The starting design is a nanobody against a carrier domain-containing protein from Lentisphaerota. Any effect on binding described here, like every structure, comes from computation and has not been measured.

Target sequence: MENPTADQVKAWLLEEISAITGTDAKLIDPSHSLSQNGISSMGFVELLIGISREFKIELLNSELSASDVASIDAFAAKIARTGS

Starting nanobody: QVQLQESGGGLVQAGGSLRLSCAASRSLSGMVSVNWYRQPPGMQRELVATIIGGVLEFYADSVKGRFTISRDRARNTVYLQMNSLKPEDTGVYYCNARRYILGTGEFVDYWGQGTQVTVSS

A model of the two together, with the target as the first chain:
Amino acid sequence: MENPTADQVKAWLLEEISAITGTDAKLIDPSHSLSQNGISSMGFVELLIGISREFKIELLNSELSASDVASIDAFAAKIARTGS
Amino acid sequence: QVQLQESGGGLVQAGGSLRLSCAASRSLSGMVSVNWYRQPPGMQRELVATIIGGVLEFYADSVKGRFTISRDRARNTVYLQMNSLKPEDTGVYYCNARRYILGTGEFVDYWGQGTQVTVSS
């Protein structure tokens, strides 16, 4: 996906986190961090790999910060900015 | 590819502190994780601390609250600050960087040679 909006990225993230954690996507709180929503260390690695494939970005080569991963909303915004 | 070299190990009294360094020959920004492992005498190597995606830190239960992993991106160096050391922390400490190869789906591991940490009672 090229030039995704933050909302498109957020929707994708919620479904992917749901698949990784087994939690219903509607129960995932996007204002909370990945770990607060039950993502483990291994789950986060899987998520980073999926993001790279889906949005065709080298997120692992980009400059992530603690604020970028403080919430799913923040993460979606970071991914949308990186993809554009 | 990347070469890793640990330093900062040594002999320390229980309750003391050590700071381990892992110098990389080039940037680690492309790595999915950067890790510290340890191998206690006669035991298997075990994960101690990890940084995933350059930002998320995870720790083994046995070291939580005592050990801190960190990076100096400008110096391509990873640190392990070890406080409140116990005899059980004795072992060879290894720095590891793990790369994910998107095209093949394989991981590639880079290992340092290790640094000895000995905690006396």

Residues are numbered sequentially along each chain, not by an antibody scheme.

The nanobody sits on a largely helical face of the target. Val32 in CDR1 rests against the target's Val45 and Leu60. In CDR2, Ile52, Val55, Leu56 and Phe58 together cover the target's Ser40, Ser41, Phe44, Val45, Leu64, Ser65 and Val69. From CDR3, Phe107 meets the target's Val45, while Tyr100 lies on Ile49 and hydrogen-bonds to Arg53. Framework Arg73 forms a salt bridge with the target's Glu63.

Each trial is compared with the template, meaning the best design so far, which is initially this one.

## Trial 1

Tyr100Phe/Phe107Ser is predicted to weaken binding. Phenylalanine lacks the hydroxyl that Tyr100 can offer the target's Arg53, and serine removes the ring that covers Val45. The variant cannot be placed reliably on the target, and either loss could be responsible.

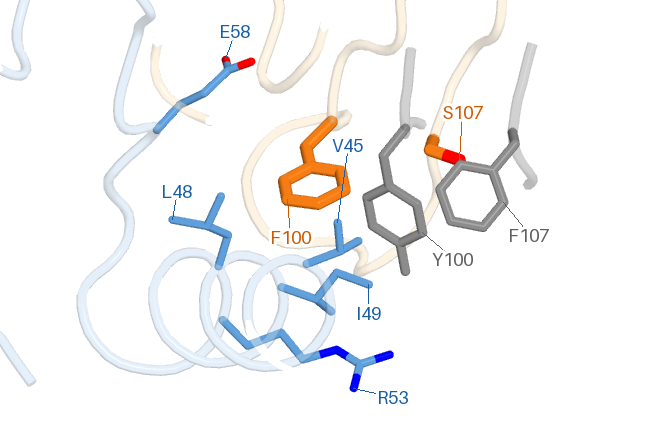
Tyr100Phe/Phe107Ser near the target's Val45, Ile49 and Arg53, with old side chains in gray, new ones in orange and target residues in blue. In every panel, a dashed line is a polar contact in that particular model; the discussion ignores those that don't recur across predictions.

## Trial 2

With Gly30Asp/Phe58Asn, predicted affinity falls. In the template, Gly30 only grazes the target's Leu60 and Asn61, and Phe58 lies against Ser40 and Ser41. The variant has no dependable pose, so the effects of the added charge and the lost ring cannot be separated.

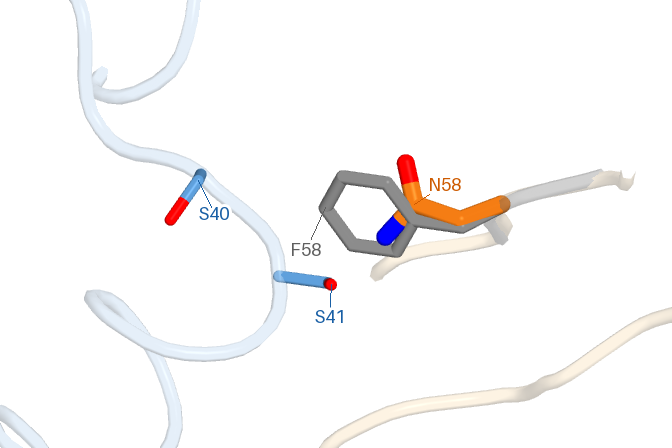
Phe58Asn, laid onto the template's pose, beside the target's Ser40 and Ser41.

## Trial 3

Phe58Asp is predicted to strengthen binding. Where the ring simply rested on the target's Ser40 and Ser41, aspartate both contacts Ser41 and hydrogen-bonds to it. A short carboxylate is a natural partner for a serine, which probably explains the gain. The binder also makes new contacts from Val55 to Phe44, Leu56 to Ser41 and Leu102 to Ser52. This variant becomes the template.

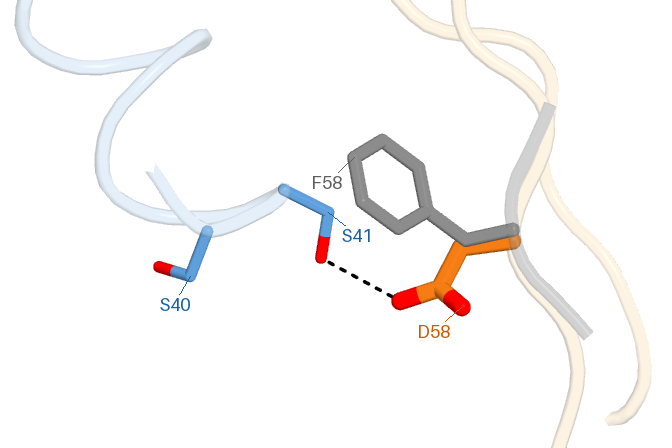
Phe58Asp beside the target's Ser40 and Ser41.

## Trial 4

Gly30Ser/Leu102Phe underperforms in silico. The template's Gly30 makes a backbone-to-backbone hydrogen bond with the target's Leu60, whereas Ser30 only brushes Leu60 and Asn61. At position 102, the ring keeps the target's Ser52 but trades Arg53 and Glu58 for Ile49 and Leu60, and the binder's Phe107 loses Ile49.

At the target's Glu63, Ser29 exchanges a hydrogen bond for simple contact and Arg71 gains a salt bridge. With both loops rearranged, neither substitution can be singled out.

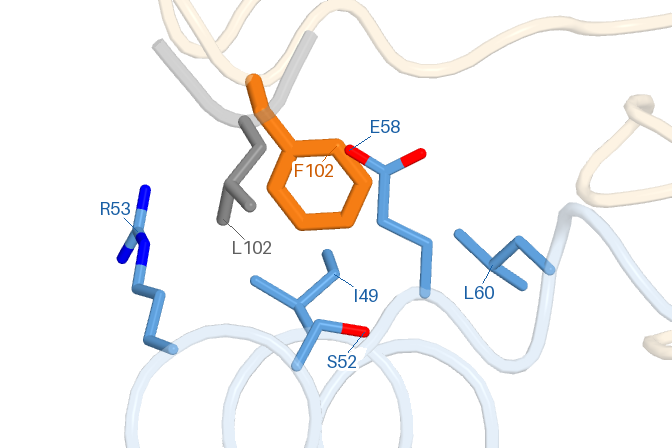
Leu102Phe among the target's Ile49, Ser52, Arg53, Glu58 and Leu60.

## Trial 5

Leu102Gln alone is predicted to destabilize the complex severely. Leucine lies against the target's Ser52, Arg53 and Glu58, and with glutamine no convincing pose emerges. Although those target residues are polar, the carbon portions of their side chains offer a surface that a neutral amide may cover poorly.

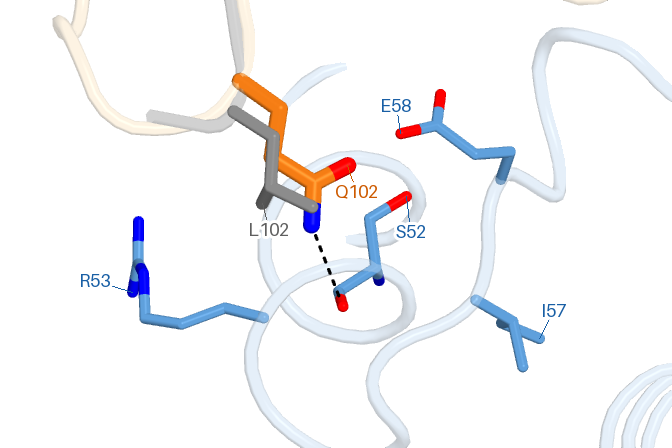
Leu102Gln near the target's Ser52, Arg53, Ile57 and Glu58.

## Trial 6

The Gly30Ser/Asp58Phe variant is expected to be a weaker binder. Restoring the ring gives up the hydrogen bond to the target's Ser41, along with the Val55 contact to Phe44 and the Leu56 contact to Ser41, though Phe107 regains Val45. This largely reverses trial 3. Ser30 may share the cost, since the backbone bond to the target's Leu60 and Ser29's bond to Glu63 also disappear.

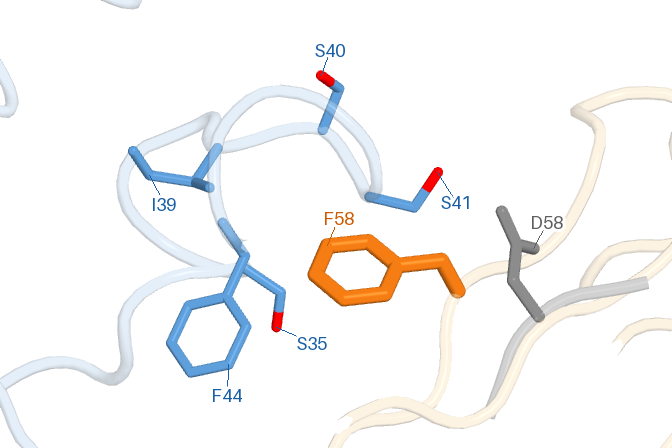
Asp58Phe near the target's Ser40, Ser41 and Phe44.

## Trial 7

Predicted affinity rises with Gly30Ser/Val32Leu. The template's Val32 reaches only the target's Val45, while the longer leucine also reaches Leu48 and Leu60. Ser30 again forfeits the backbone bond to Leu60, but now settles against Asn61. At the target's Glu63, an Arg71 salt bridge replaces Ser29's hydrogen bond.

Fuller coverage of the hydrophobic patch is the likeliest source of the gain, although Leu32 is not tested alone. Both substitutions are carried forward.

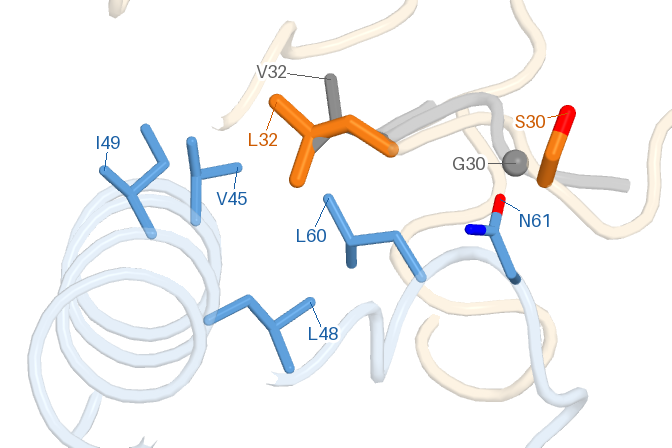
Gly30Ser/Val32Leu with the target's Val45, Leu48, Leu60 and Asn61.

## Trial 8

Gly103Arg/Val108Ile outperforms the template in silico. Neither CDR3 position touches the target consistently before or after, so the contacts do not explain the result. An effect on loop shape is possible. The pair joins the template.

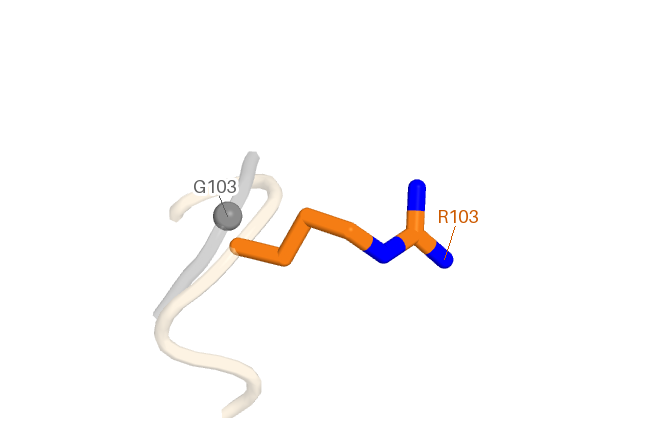
Gly103Arg, with no target residue close enough to be drawn.

## Trial 9

Ser30Leu/Leu102Arg leaves predicted affinity essentially unchanged. Leu30 contacts the target's Asn61 as serine does. Arg102 keeps leucine's contacts with Ser52, Arg53 and Lys56 and turns the one with Glu58 into a salt bridge, plausibly because it combines a long carbon stem with a charged tip. However, the binder's Leu32 loses Leu60, which may offset any benefit. The template stays as it is.

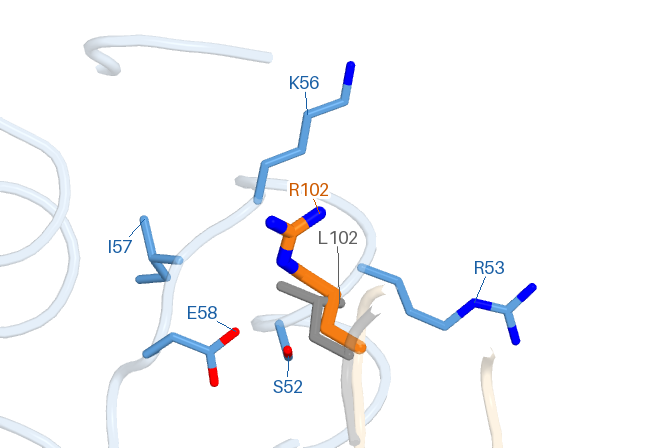
Leu102Arg among the target's Ser52, Arg53, Lys56 and Glu58.

## Trial 10

Ile52Val/Leu102Phe performs about as well as the template in silico. The smaller valine still meets the target's Ser41, Phe44 and Val45. Phe102 retains Ser52, Lys56 and Glu58 and swaps Arg53 for Ile57, staying closer to leucine's site than it does in trial 4. Both substitutions appear tolerated here, but neither is kept.

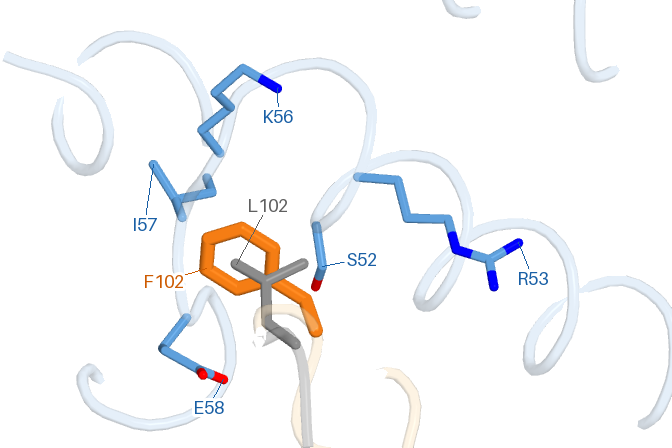
Leu102Phe among the target's Ser52, Arg53, Lys56, Ile57 and Glu58.

## Trial 11

Ser30Ile/Ile52Phe is predicted to weaken binding sharply. Ile30 only skims the target's Asn61 and Ser62, where serine sits against Asn61, and neighboring Ser29 loses Glu63. Phe52 meets the same Ser41, Phe44 and Val45 as isoleucine. The ring may be too bulky, or the branched Ile30 may disturb CDR1, but the contacts alone hardly account for so large a drop.

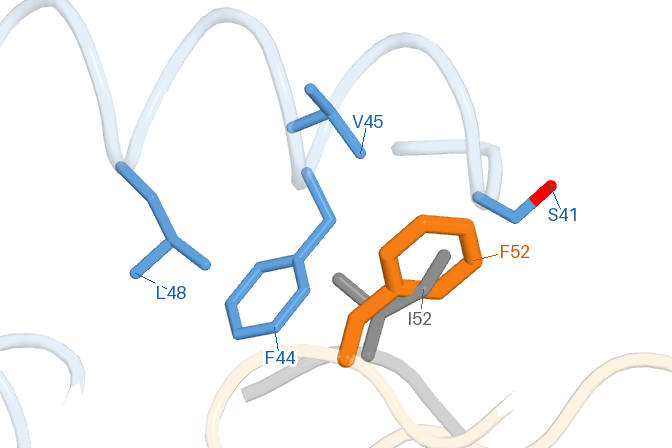
Ile52Phe against the target's Ser41, Phe44, Val45 and Leu48.

## Trial 12

Predicted affinity falls steeply with Leu32Tyr/Gly53Gln. In the template, Leu32 covers the target's Val45, Leu48 and Leu60, and Gly53 lies just within reach of Leu48, Leu60 and Leu64. The variant finds no reliable pose. Both substitutions add bulk and polarity over the same hydrophobic patch, so crowding is a reasonable guess.

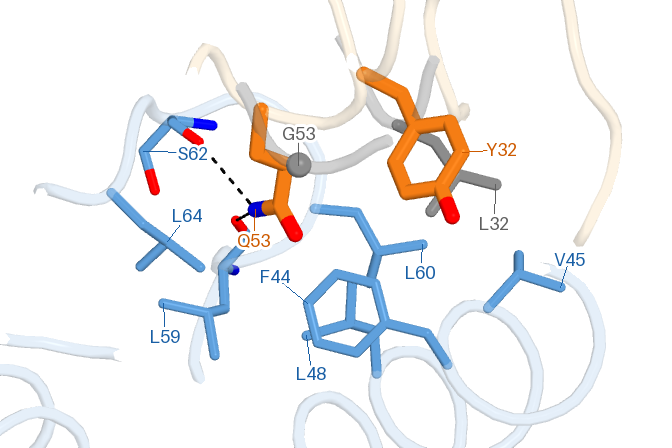
Leu32Tyr/Gly53Gln near the target's Val45, Leu48, Leu60 and Leu64.

## Trial 13

Val55Tyr/Gly105Asp is predicted to destabilize the complex. Val55 nestles among the target's Phe44, Leu64, Ser65 and Val69, of which tyrosine keeps only Val69. Asp105 forms a salt bridge with the target's Arg53, which glycine scarcely reaches. Meanwhile, Leu102 loses Arg53 and Tyr100 gains Ser52. The lost packing at position 55 seems to outweigh the new charge pair.

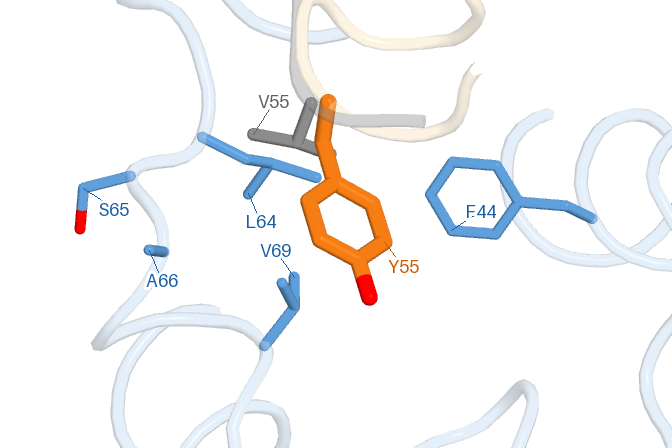
Val55Tyr beside the target's Phe44, Leu64, Ser65 and Val69.

## Trial 14

The single substitution Asp58Leu is expected to give a much weaker binder. Leucine is close to aspartate in shape, but its side chain cannot hydrogen-bond to the target's Ser41, and the pose becomes uncertain. Together with trial 3, this suggests that the carboxylate serves this site better than a nonpolar group does.

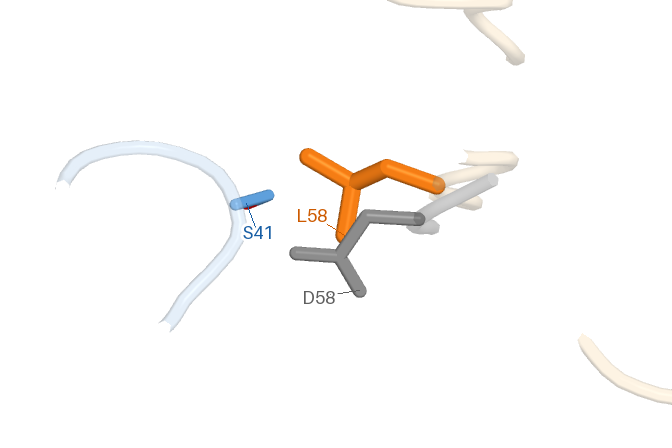
Asp58Leu beside the target's Ser41.

## Trial 15

Leu32Gly/Phe107Trp underperforms by a wide margin in silico. Glycine abandons leucine's packing on the target's Val45, Leu48 and Leu60, leaving only glancing contact with Leu60 and Asn61. Trp107 leaves phenylalanine's site on Ile49 for Val45 and Leu60, as though filling the gap.

Elsewhere, Leu102 loses the target's Lys56 and Glu58. Tyr100 gains contact with Leu60 and a backbone hydrogen bond to Asn61, and Gly53 bonds to the backbone of Leu64. These additions apparently cannot make up for the disrupted hydrophobic packing.

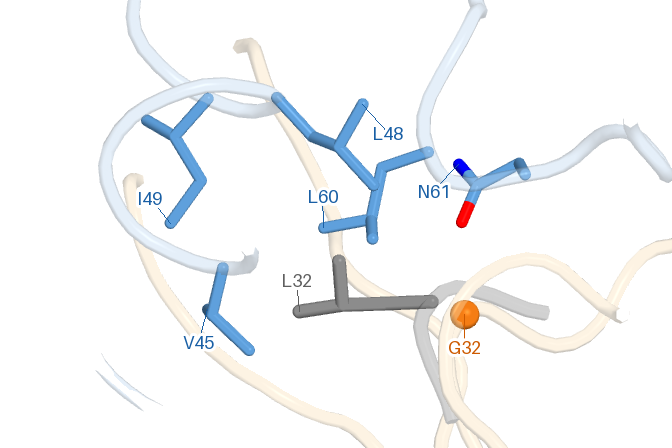
Leu32Gly near the target's Val45, Leu48, Leu60 and Asn61.

## Trial 16

Phe107Tyr lowers predicted affinity. Both rings rest on the target's Ile49, so the contacts show no cause. The added hydroxyl may be unfavorable beside a nonpolar surface where it has no partner.

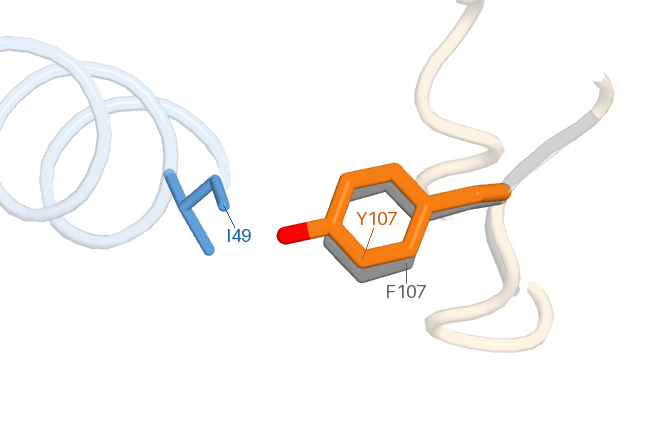
Phe107Tyr against the target's Ile49.

## The final design

The best design is the template from trial 8, carrying Gly30Ser/Val32Leu/Phe58Asp/Gly103Arg/Val108Ile. It is expected to be a much stronger binder than the start, and its interface is modelled with confidence.

Final nanobody: QVQLQESGGGLVQAGGSLRLSCAASRSLSSMLSVNWYRQPPGMQRELVATIIGGVLEDYADSVKGRFTISRDRARNTVYLQMNSLKPEDTGVYYCNARRYILRTGEFIDYWGQGTQVTVSS

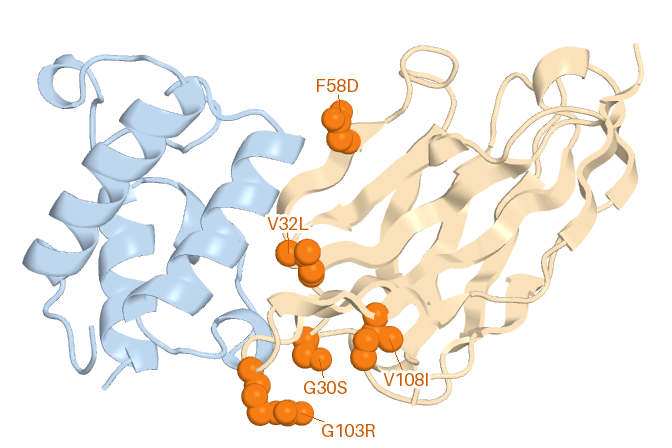
The whole final complex, with the target in pale blue, the binder in pale orange and the side chains that differ from the start as orange spheres.

## What this target wants

The predictions favor a hydrophobic center built from moderately sized side chains. On the binder, that means leucine at 32 over the target's Val45, Leu48 and Leu60, isoleucine or valine at 52 against Phe44 and Val45, and valine at 55 between Phe44, Leu64 and Val69. Leu56 adds cover on Phe44, and position 107 does best with phenylalanine on Ile49.

Around this center, the models favor specific polar partners. The best supported is the binder's Asp58 for the target's Ser41. Tyr100 pairs with Arg53, and framework Arg71 and Arg73 with Glu63, though none of these is tested alone. Position 102 suits a side chain with substantial carbon surface along the target's Ser52, Lys56 and Glu58. Leucine works, while arginine and phenylalanine can be tolerated.

The clearest substitutions to avoid, according to the predictions, are Asp58Leu, Leu102Gln and Phe107Tyr. Paired substitutions also argue, less directly, against aromatic rings at 32, 52 and 55, glycine at 32 and a larger residue at 53. The variants that add a salt bridge from position 102 or 105 lose packing elsewhere and bring no predicted gain, so preserving the hydrophobic fit appears to come first.